A lysine stands out among the aliphatic and acidic side chains of one patch of strands and loops on the target, a gamma-butyrobetaine hydroxylase-like N-terminal domain-containing protein from Ignavibacteria. The binder is a nanobody modelled against that patch.

Target sequence: MLPITIKVKEGKFLFVEWDDKTTNAIKLKNLRHFCPCASCKSDREQYSKSYIPIFNDDQVTLSDIEVIGHYAVKIIWKDGHAAGIYEFGFLKQLSDKNQK

Starting nanobody: QVQLQESGGGLVQAGGSLRVSCAASGRTFSIAVVAWFRQAPGKEREFLAAMILGRVTHYGDSVRGRFTISRDYAKNSVDLQLDGLRPEDTAVYYCAARNSLLDIDEAERYDYWGQGTQVTVSS

Here is the predicted structure of the unmutated complex.
């Protein structure tokens, strides 16, 4: 599955259109919370499953999305965080999950 | 850096066809999207079509069914076939490139631009 277009809507959602013409929405706070970089994974492992993170606006505001090879995107946040490499499959899985 | 060069423009009569080509050179391994835009005098740049990751195509509404984006592997170019041309298709046609999938239809998002190729359609 390959993403075709990506847009930010309402300052809250990342909308991804896929090559099978389906579209998915991902809350920006969930995109940030589940960042797959080592630091973010470690932080999540320290918290209970019921923990709901509180982000400031810059932590959940997108600056850019860079393509990595033909398999992933790097998400660049306004707060300067850019360590997360989101494989396309993970991005799709994240959009399919129940979003809080 | 990436350098883009358009070619294939010219004068054509209404109903005719042209093929415009976009050749990229430099550090092209970082290009995820190659797009075609056009700009008529006094108008904003208009998104026409994009080639995404060398495989998938996306079209703007204004050119539905008339323009076709494709890769030419022999020329290592991204081409736009312009069919059924009308006088209102007269414009400078621009190639643009970027390494992002965010808002691919928005011209201000593109980092690399060619100099453009003039297409003129006479009645």
């Amino acid at each position: 599955m390959l993403p075709i277009t990506i847009k930010v809507k309402e300052g809250k959602f990342l909308f991804v259109e896929w090559d099978d013409k389906t579209t998915n929405a991902i809350k920006l706070k969930n995109l940030r919370h589940f960042c797959p970089c080592a630091s973010c994974k470690s932080d999540r492992e320290q918290y209970s499953k019921s923990y709901i993170p509180i982000f400031n606006d810059d932590q959940v505001t997108l600056s850019d999305i860079e393509v990595i090879g033909h398999y992933a995107v790097k998400i660049i946040w306004k707060d300067g965080h850019a360590a997360g490499i989101y494989e396309f499959g993970f991005l799709k899985q994240l959009s399919d999950k129940n979003q809080k | 850096q990436v350098q883009l060069q358009e070619s294939g423009g010219g004068l054509v009569q209404a109903g005719g066809s042209l093929r415009v080509s976009c050749a990229a050179s430099g550090r092209t391994f970082s290009i995820a999207v190659v797009a075609w835009f056009r700009q008529a005098p006094g108008k904003e740049r208009e998104f026409l079509a994009a080639m995404i990751l060398g495989r998938v195509t996306h079209y703007g509404d204004s050119v539905r069914g008339r323009f076709t984006i494709s890769r030419d592997y022999a020329k290592n170019s991204v081409d736009l076939q312009l069919d059924g041309l009308r006088p209102e298709d007269t414009a400078v046609y621009y190639c643009a490139a970027r390494n992002s999938l965010l808002d691919i239809d928005e011209a201000e998002r593109y980092d690399y631009w060619g100099q453009g190729t003039q297409v003129t359609v006479s009645s």

Every structure and every effect on binding described here comes from computation, not experiment. Numbering is sequential along each chain and follows no antibody scheme. Changed residues always belong to the binder, and the partners they touch to the target. Each design is made from the best one so far, the incumbent, and compared with it.

The first design is Val56→Leu + Ser100→Thr. Val56, in CDR2, rests on target Leu2 and Ile4, while Ser100, in CDR3, hydrogen-bonds to Asp64 and the Ile65 backbone. The variant's predicted affinity comes out ahead of the starting nanobody's, and both changes are kept. Leu56 touches Leu2 and Asp19, and Thr100 retains the Asp64 bond while packing along Asp64, Ile65 and Glu66. The added carbon may improve the fit, though neither change can be credited alone.

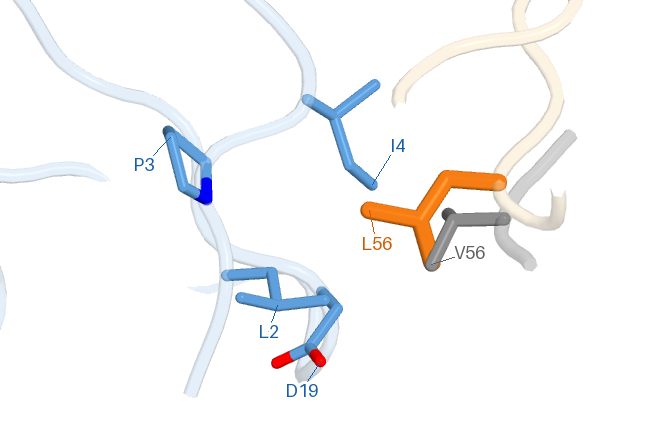
Val56→Leu beside target Leu2, Pro3, Ile4 and Asp19, with the old side chain gray, the new one orange and target residues blue. These views use one predicted model apiece and draw its polar contacts as dashes; only those that persist from model to model count as bonds in the text.

Leu56→Ile + Asp103→Ala alters that new leucine and a CDR3 aspartate that pairs backbones with target Ile6 and forms a salt bridge with Lys7. Predicted binding worsens sharply. Ile56 touches only Ile4, and Ala103 has no lasting partner. Losing both the charge pair and the backbone bond probably contributes.

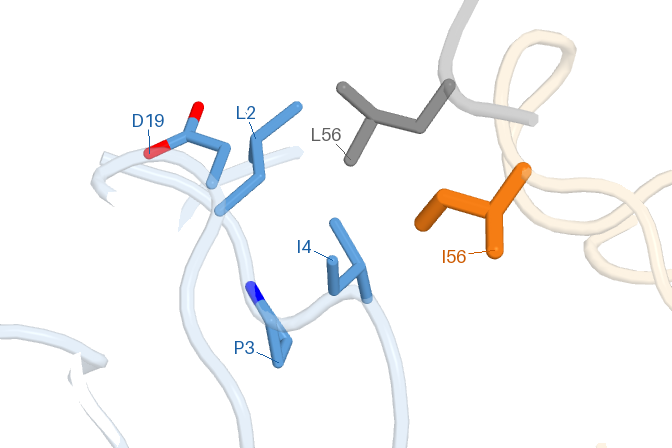
Leu56→Ile near target Leu2, Pro3, Ile4 and Asp19.

In Leu53→Pro + Leu102→Ile + Ile104→Leu, the outgoing CDR2 leucine lies against target Leu2 and Val67. In CDR3, Leu102 contacts Ile6, Lys7 and Asp64, and Ile104 touches Thr5. The modelled association seems to deteriorate greatly, and no reliable binding arrangement emerges. Proline may distort CDR2, and isoleucine's branch near the backbone may fit poorly at 102.

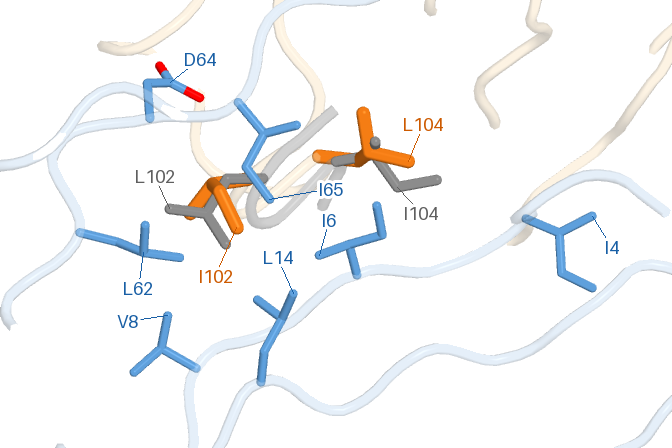
Leu102→Ile and Ile104→Leu among target Ile4, Ile6, Leu62 and Asp64.

Leu101→Tyr + Leu102→Tyr + Arg109→Phe puts aromatic rings into CDR3. Leu101 packs against target Ile6 and Val67 and pairs backbones with Ile65, Leu102 shares Ile6, and Arg109 bonds to the Ser63 backbone and the Asp64 carboxylate. The changes leave the predicted hold much looser, with no dependable placement of the binder. The rings may be too bulky, and phenylalanine cannot form a salt bridge.

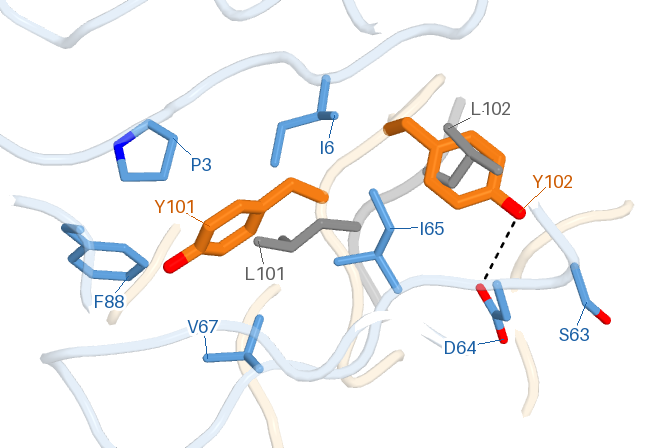
Leu101→Tyr and Leu102→Tyr with target Ile6, Asp64, Ile65 and Val67.

Leu53→Tyr + Arg55→Leu + Leu101→Thr replaces the leucines on target Val67 and a CDR2 arginine that grazes Leu2. In silico, this should lower affinity substantially. The complex is too uncertain to read, but a small, polar threonine plausibly covers Ile6 and Val67 less well than leucine.

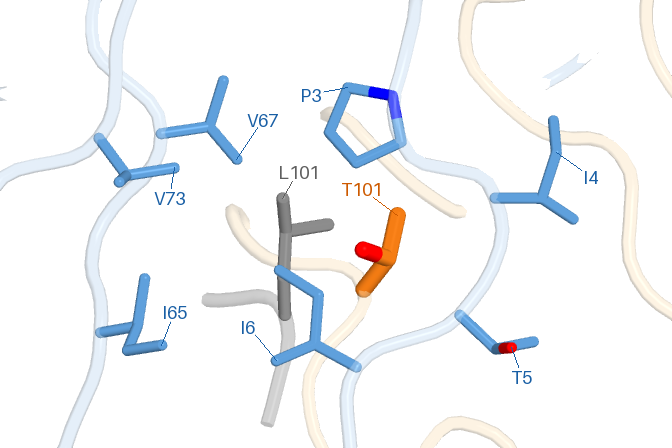
Leu101→Thr amid target Pro3, Ile6, Ile65 and Val67.

Next comes Leu101→Trp + Ile104→Gln, where the leucine sits against target Ile6 and Val67 and the isoleucine against Thr5. Computed affinity comes out far behind the incumbent's. No trustworthy contacts emerge; tryptophan, although hydrophobic, may exceed the room available.

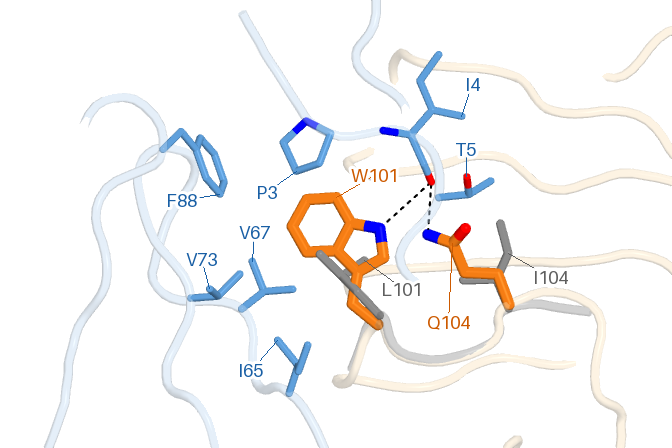
Leu101→Trp and Ile104→Gln near target Thr5, Ile65, Val67 and Phe88.

Leu56→Arg + Ile104→Thr introduces polar groups where the binder touches target Leu2 and Asp19 through position 56, and Thr5 through 104. Modelled binding worsens greatly. Arg56 does form a salt bridge with Asp19, but Thr104 only brushes Thr5, and binder Leu102 loses its backbone hydrogen bond to Asp64. The new charge pair may not repay the cost of shedding water and giving up packing.

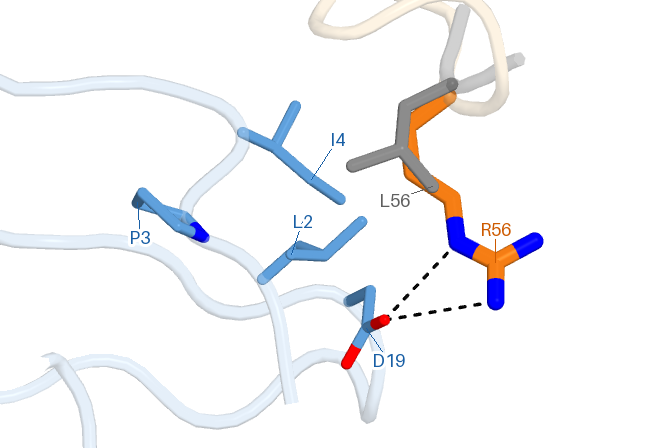
Leu56→Arg beside target Leu2, Pro3, Ile4 and Asp19.

His58→Lys + Thr100→Tyr + Ile104→Val changes a CDR2 histidine lying on target Ile4 and Thr5, the threonine bonded to Asp64, and the isoleucine on Thr5. The predicted association seems to improve, and this design becomes the incumbent. Lys58 hydrogen-bonds to Thr5, Tyr100 lies along Asp64, Ile65 and Glu66 without threonine's hydrogen bond, and Val104 just grazes Ile4. Binder Ile52 and Leu56 also gain contact with Ile4, and Asn99 adds a bond to the Val67 backbone. A broad ring on the strand and a better seated CDR2 could both contribute.

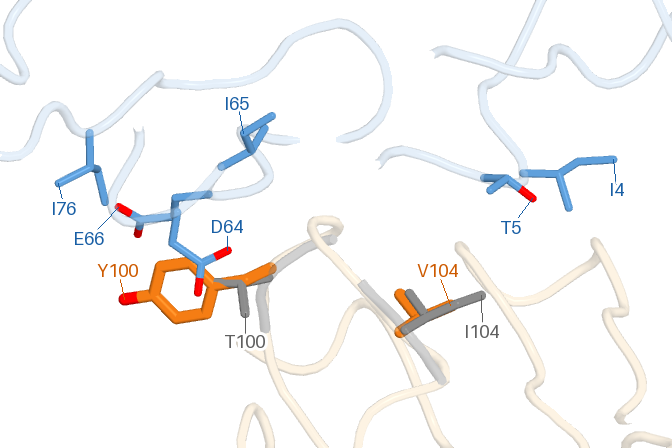
Thr100→Tyr and Ile104→Val with target Ile4, Thr5, Asp64, Glu66 and Ile76.

Leu53→Phe + Leu56→Met + Asn99→Leu replaces the CDR2 leucines around target Leu2 and the CDR3 asparagine bonded to the Val67 backbone. The changes leave the computed hold far looser. Phe53 and Met56 keep their predecessors' partners, but Leu99 scarcely reaches Val67, and binder Ala32 loses it. The missing hydrogen bonds at 99 are the likeliest cause.

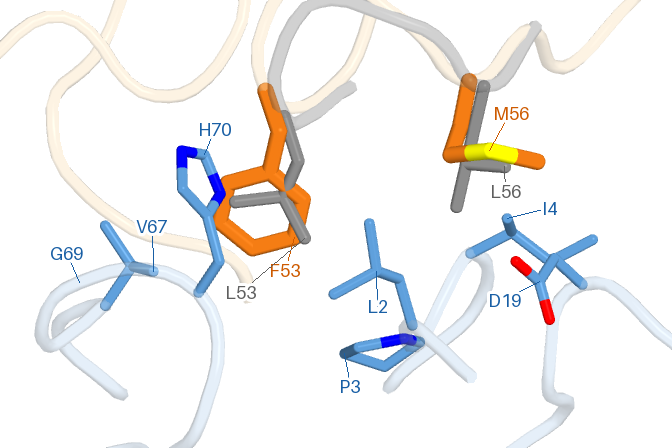
Leu53→Phe and Leu56→Met near target Leu2, Pro3, Asp19 and Val67.

Leu53→Ile + Leu102→Ile only moves a methyl branch in each residue, the first touching target Leu2 and Val67, the second Ile6, Lys7 and Asp64. In silico, the pair should lower affinity steeply. The binder can no longer be placed with confidence, suggesting that shape matters beyond hydrophobicity at one or both positions.

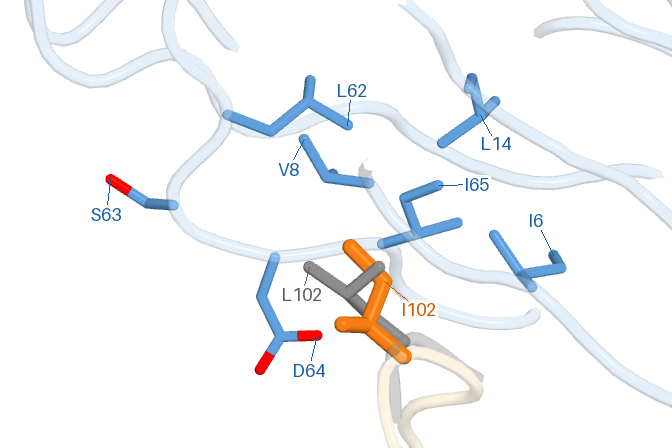
Leu102→Ile among target Ile6, Val8, Leu62 and Asp64.

Ala32→Met + Gly54→Glu enlarges a CDR1 alanine that touches target Val67 and a CDR2 glycine with no regular partner. Predicted affinity comes out ahead, and both changes pass into the incumbent. Met32 spans Val67 and His70, Glu54 hydrogen-bonds to His70, and binder Leu53 picks up Phe88. The gain plausibly comes from extending the interface onto the His70 loop while preserving the existing contacts.

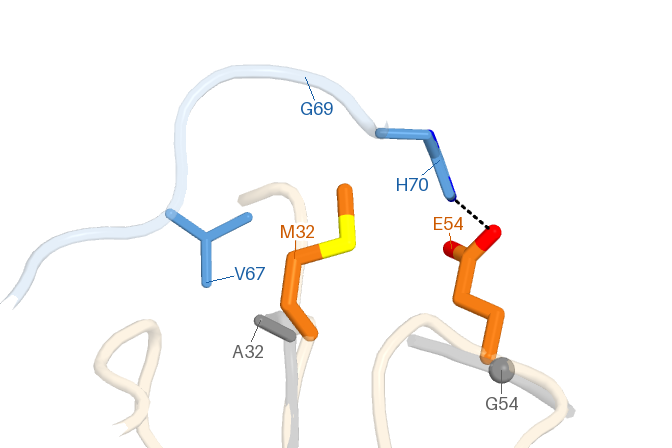
Ala32→Met and Gly54→Glu beside target Val67, Gly69 and His70.

Leu53→Asn + Leu101→Val + Val104→Ala trims hydrophobic surface. Leu53 now contacts target Leu2, Val67 and Phe88, Leu101 covers Ile6 and Val67, and Val104 skims Ile4. Computed binding worsens markedly. Asn53 makes only glancing contacts, Ala104 has no steady ones, and binder Met32 loses its packing. Val101 keeps the backbone bond to Ile65 but no longer reaches Ile6, so the nonpolar patch is probably left underfilled.

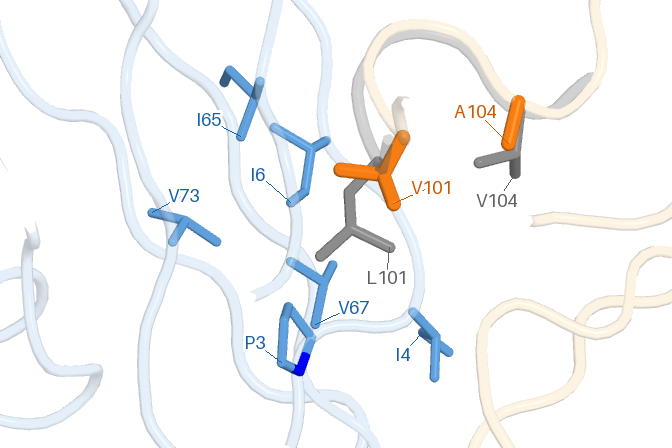
Leu101→Val and Val104→Ala with target Ile4, Ile6, Ile65 and Val67.

Glu54→Asp + Asn99→Lys + Leu101→Arg alters the residues bonded to target His70 and the Val67 backbone, along with the leucine on Ile6 and Val67. The modelled association seems to deteriorate severely, and the binder's position becomes uncertain. Burying arginine's charge against aliphatic side chains is one likely penalty.

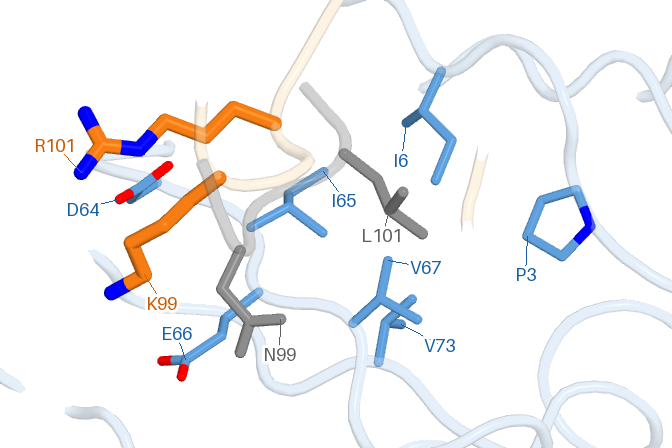
Asn99→Lys and Leu101→Arg near target Ile6, Ile65, Glu66 and Val67.

In Leu56→Phe + Asp105→Val, the original leucine touches target Leu2, Ile4 and Asp19, and the CDR3 aspartate pairs with Lys7. The changes leave the expected hold much looser than the incumbent's. Without a credible complex, crowding by the ring cannot be told apart from loss of the salt bridge.

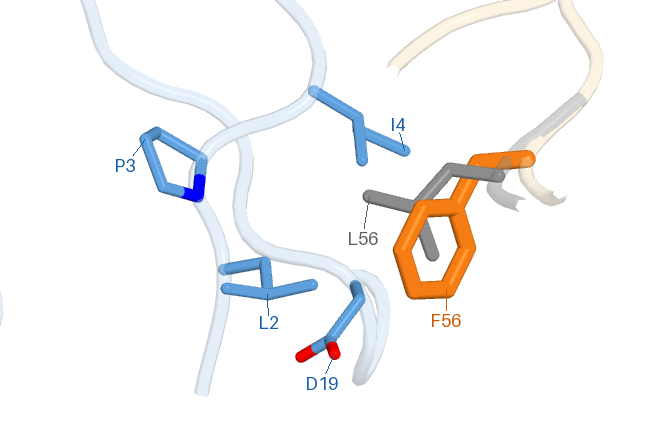
Leu56→Phe against target Leu2, Pro3, Ile4 and Asp19.

Leu101→Tyr + Asp103→Tyr + Glu106→Gln replaces the leucine on target Ile6 and Val67 and CDR3 acids that form salt bridges with Lys7. In silico, this should lower affinity greatly. The geometry is unresolved, but excess bulk and less negative charge around the lysine are both plausible causes.

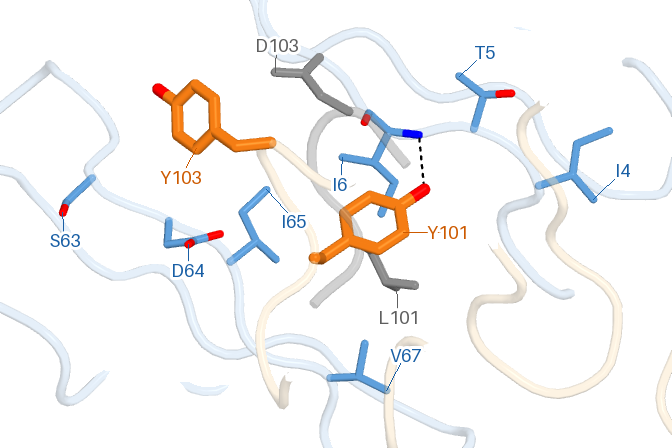
Leu101→Tyr and Asp103→Tyr beside target Thr5, Ile6, Ile65 and Val67.

Phe29→Ser + Thr57→Glu changes a CDR1 phenylalanine with no stable target contact and a CDR2 threonine that brushes Ile4. Predicted affinity comes out about even, and the incumbent stays. Neither new residue engages the target steadily, which probably explains the tolerance.

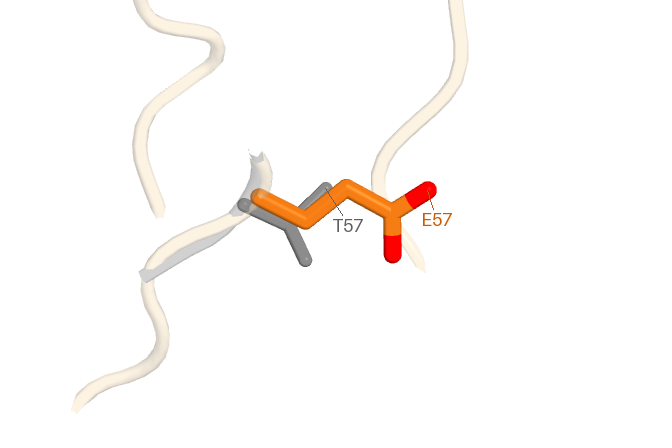
Thr57→Glu, with no target residue near enough to draw.

Lys58→Gln + Leu102→Thr alters the lysine that touches target Ile4 and bonds to Thr5, and the leucine against Ile6, Lys7 and Asp64. Binding is predicted to worsen by a wide margin. No convincing arrangement is found; threonine may be too short and polar to stand in for Leu102.

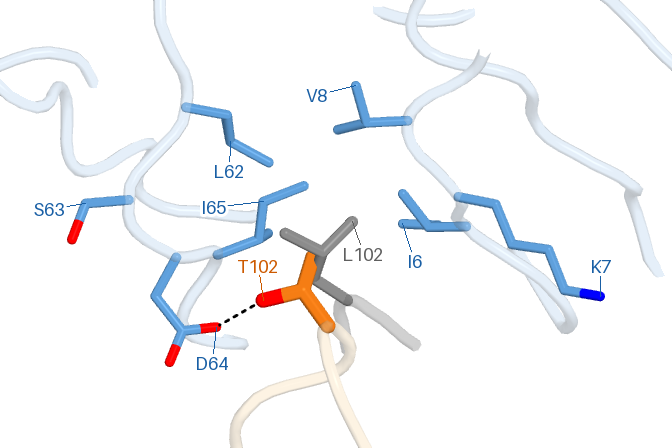
Leu102→Thr amid target Ile6, Lys7, Leu62 and Asp64.

Leu101→Ile + Leu102→Phe exchanges the neighbouring leucines on target Ile6 for other hydrophobic residues. The computed association seems to deteriorate drastically. The model is too unsure to show why, though altered branching and added bulk could each spoil a close fit.

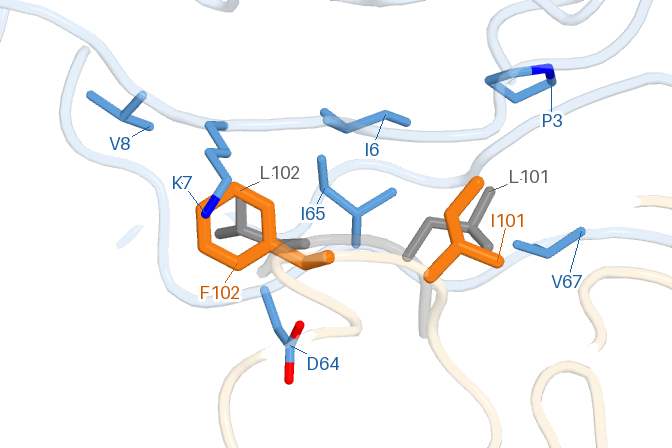
Leu101→Ile and Leu102→Phe with target Ile6, Lys7, Ile65 and Val67.

The best design overall is the incumbent established by Ala32→Met + Gly54→Glu. Relative to the start it also carries Val56→Leu + His58→Lys + Ser100→Tyr + Ile104→Val. Its predicted binding is far better than the starting nanobody's, and its interface is modelled with confidence.

Final sequence: QVQLQESGGGLVQAGGSLRVSCAASGRTFSIMVVAWFRQAPGKEREFLAAMILERLTKYGDSVRGRFTISRDYAKNSVDLQLDGLRPEDTAVYYCAARNYLLDVDEAERYDYWGQGTQVTVSS

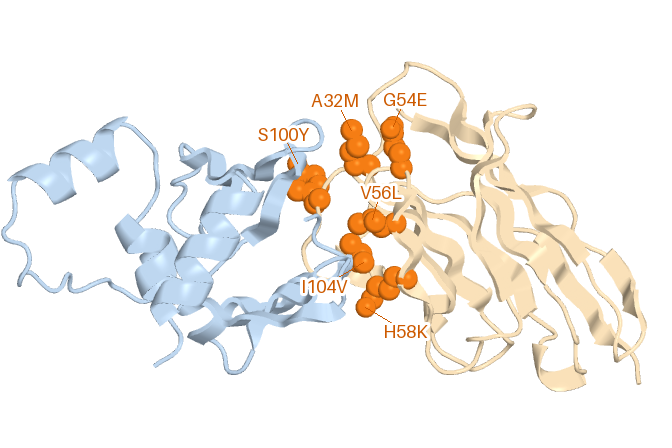
The final complex, with the target pale blue, the binder pale orange and side chains that differ from the start as orange spheres.

The predictions favor a binder whose CDR3 hydrogen-bonds backbone to backbone with the target's strands: Asn99 to Val67, Leu101 to Ile65 and Asp103 to Ile6. Leucines at 101 and 102 cover target Ile6 and its surroundings, and tyrosine at 100 lies over Asp64 to Glu66 and Ile76. Complementary charges flank this core, with binder Asp103, Asp105 and Glu106 around target Lys7, and binder Arg98 and Arg109 at target Asp64.

In the other loops, the favored binder has aliphatic Ile52, Leu53 and Leu56 over the target's Leu2, Ile4, Val67 and Phe88, and Lys58 bonded to Thr5. A long nonpolar side chain at 32 and a hydrogen-bonding glutamate at 54 reach target His70.

Because changes always come in combination, individual preferences remain inferences. Still, every design that replaces leucine at 53, 56, 101 or 102 is predicted to bind far worse, even with isoleucine, as is every design that removes Asn99 or an acid facing target Lys7. The predictions favor keeping rings, charges and β-branched side chains out of those leucine positions, preserving the polar anchors, and adding contacts at the rim.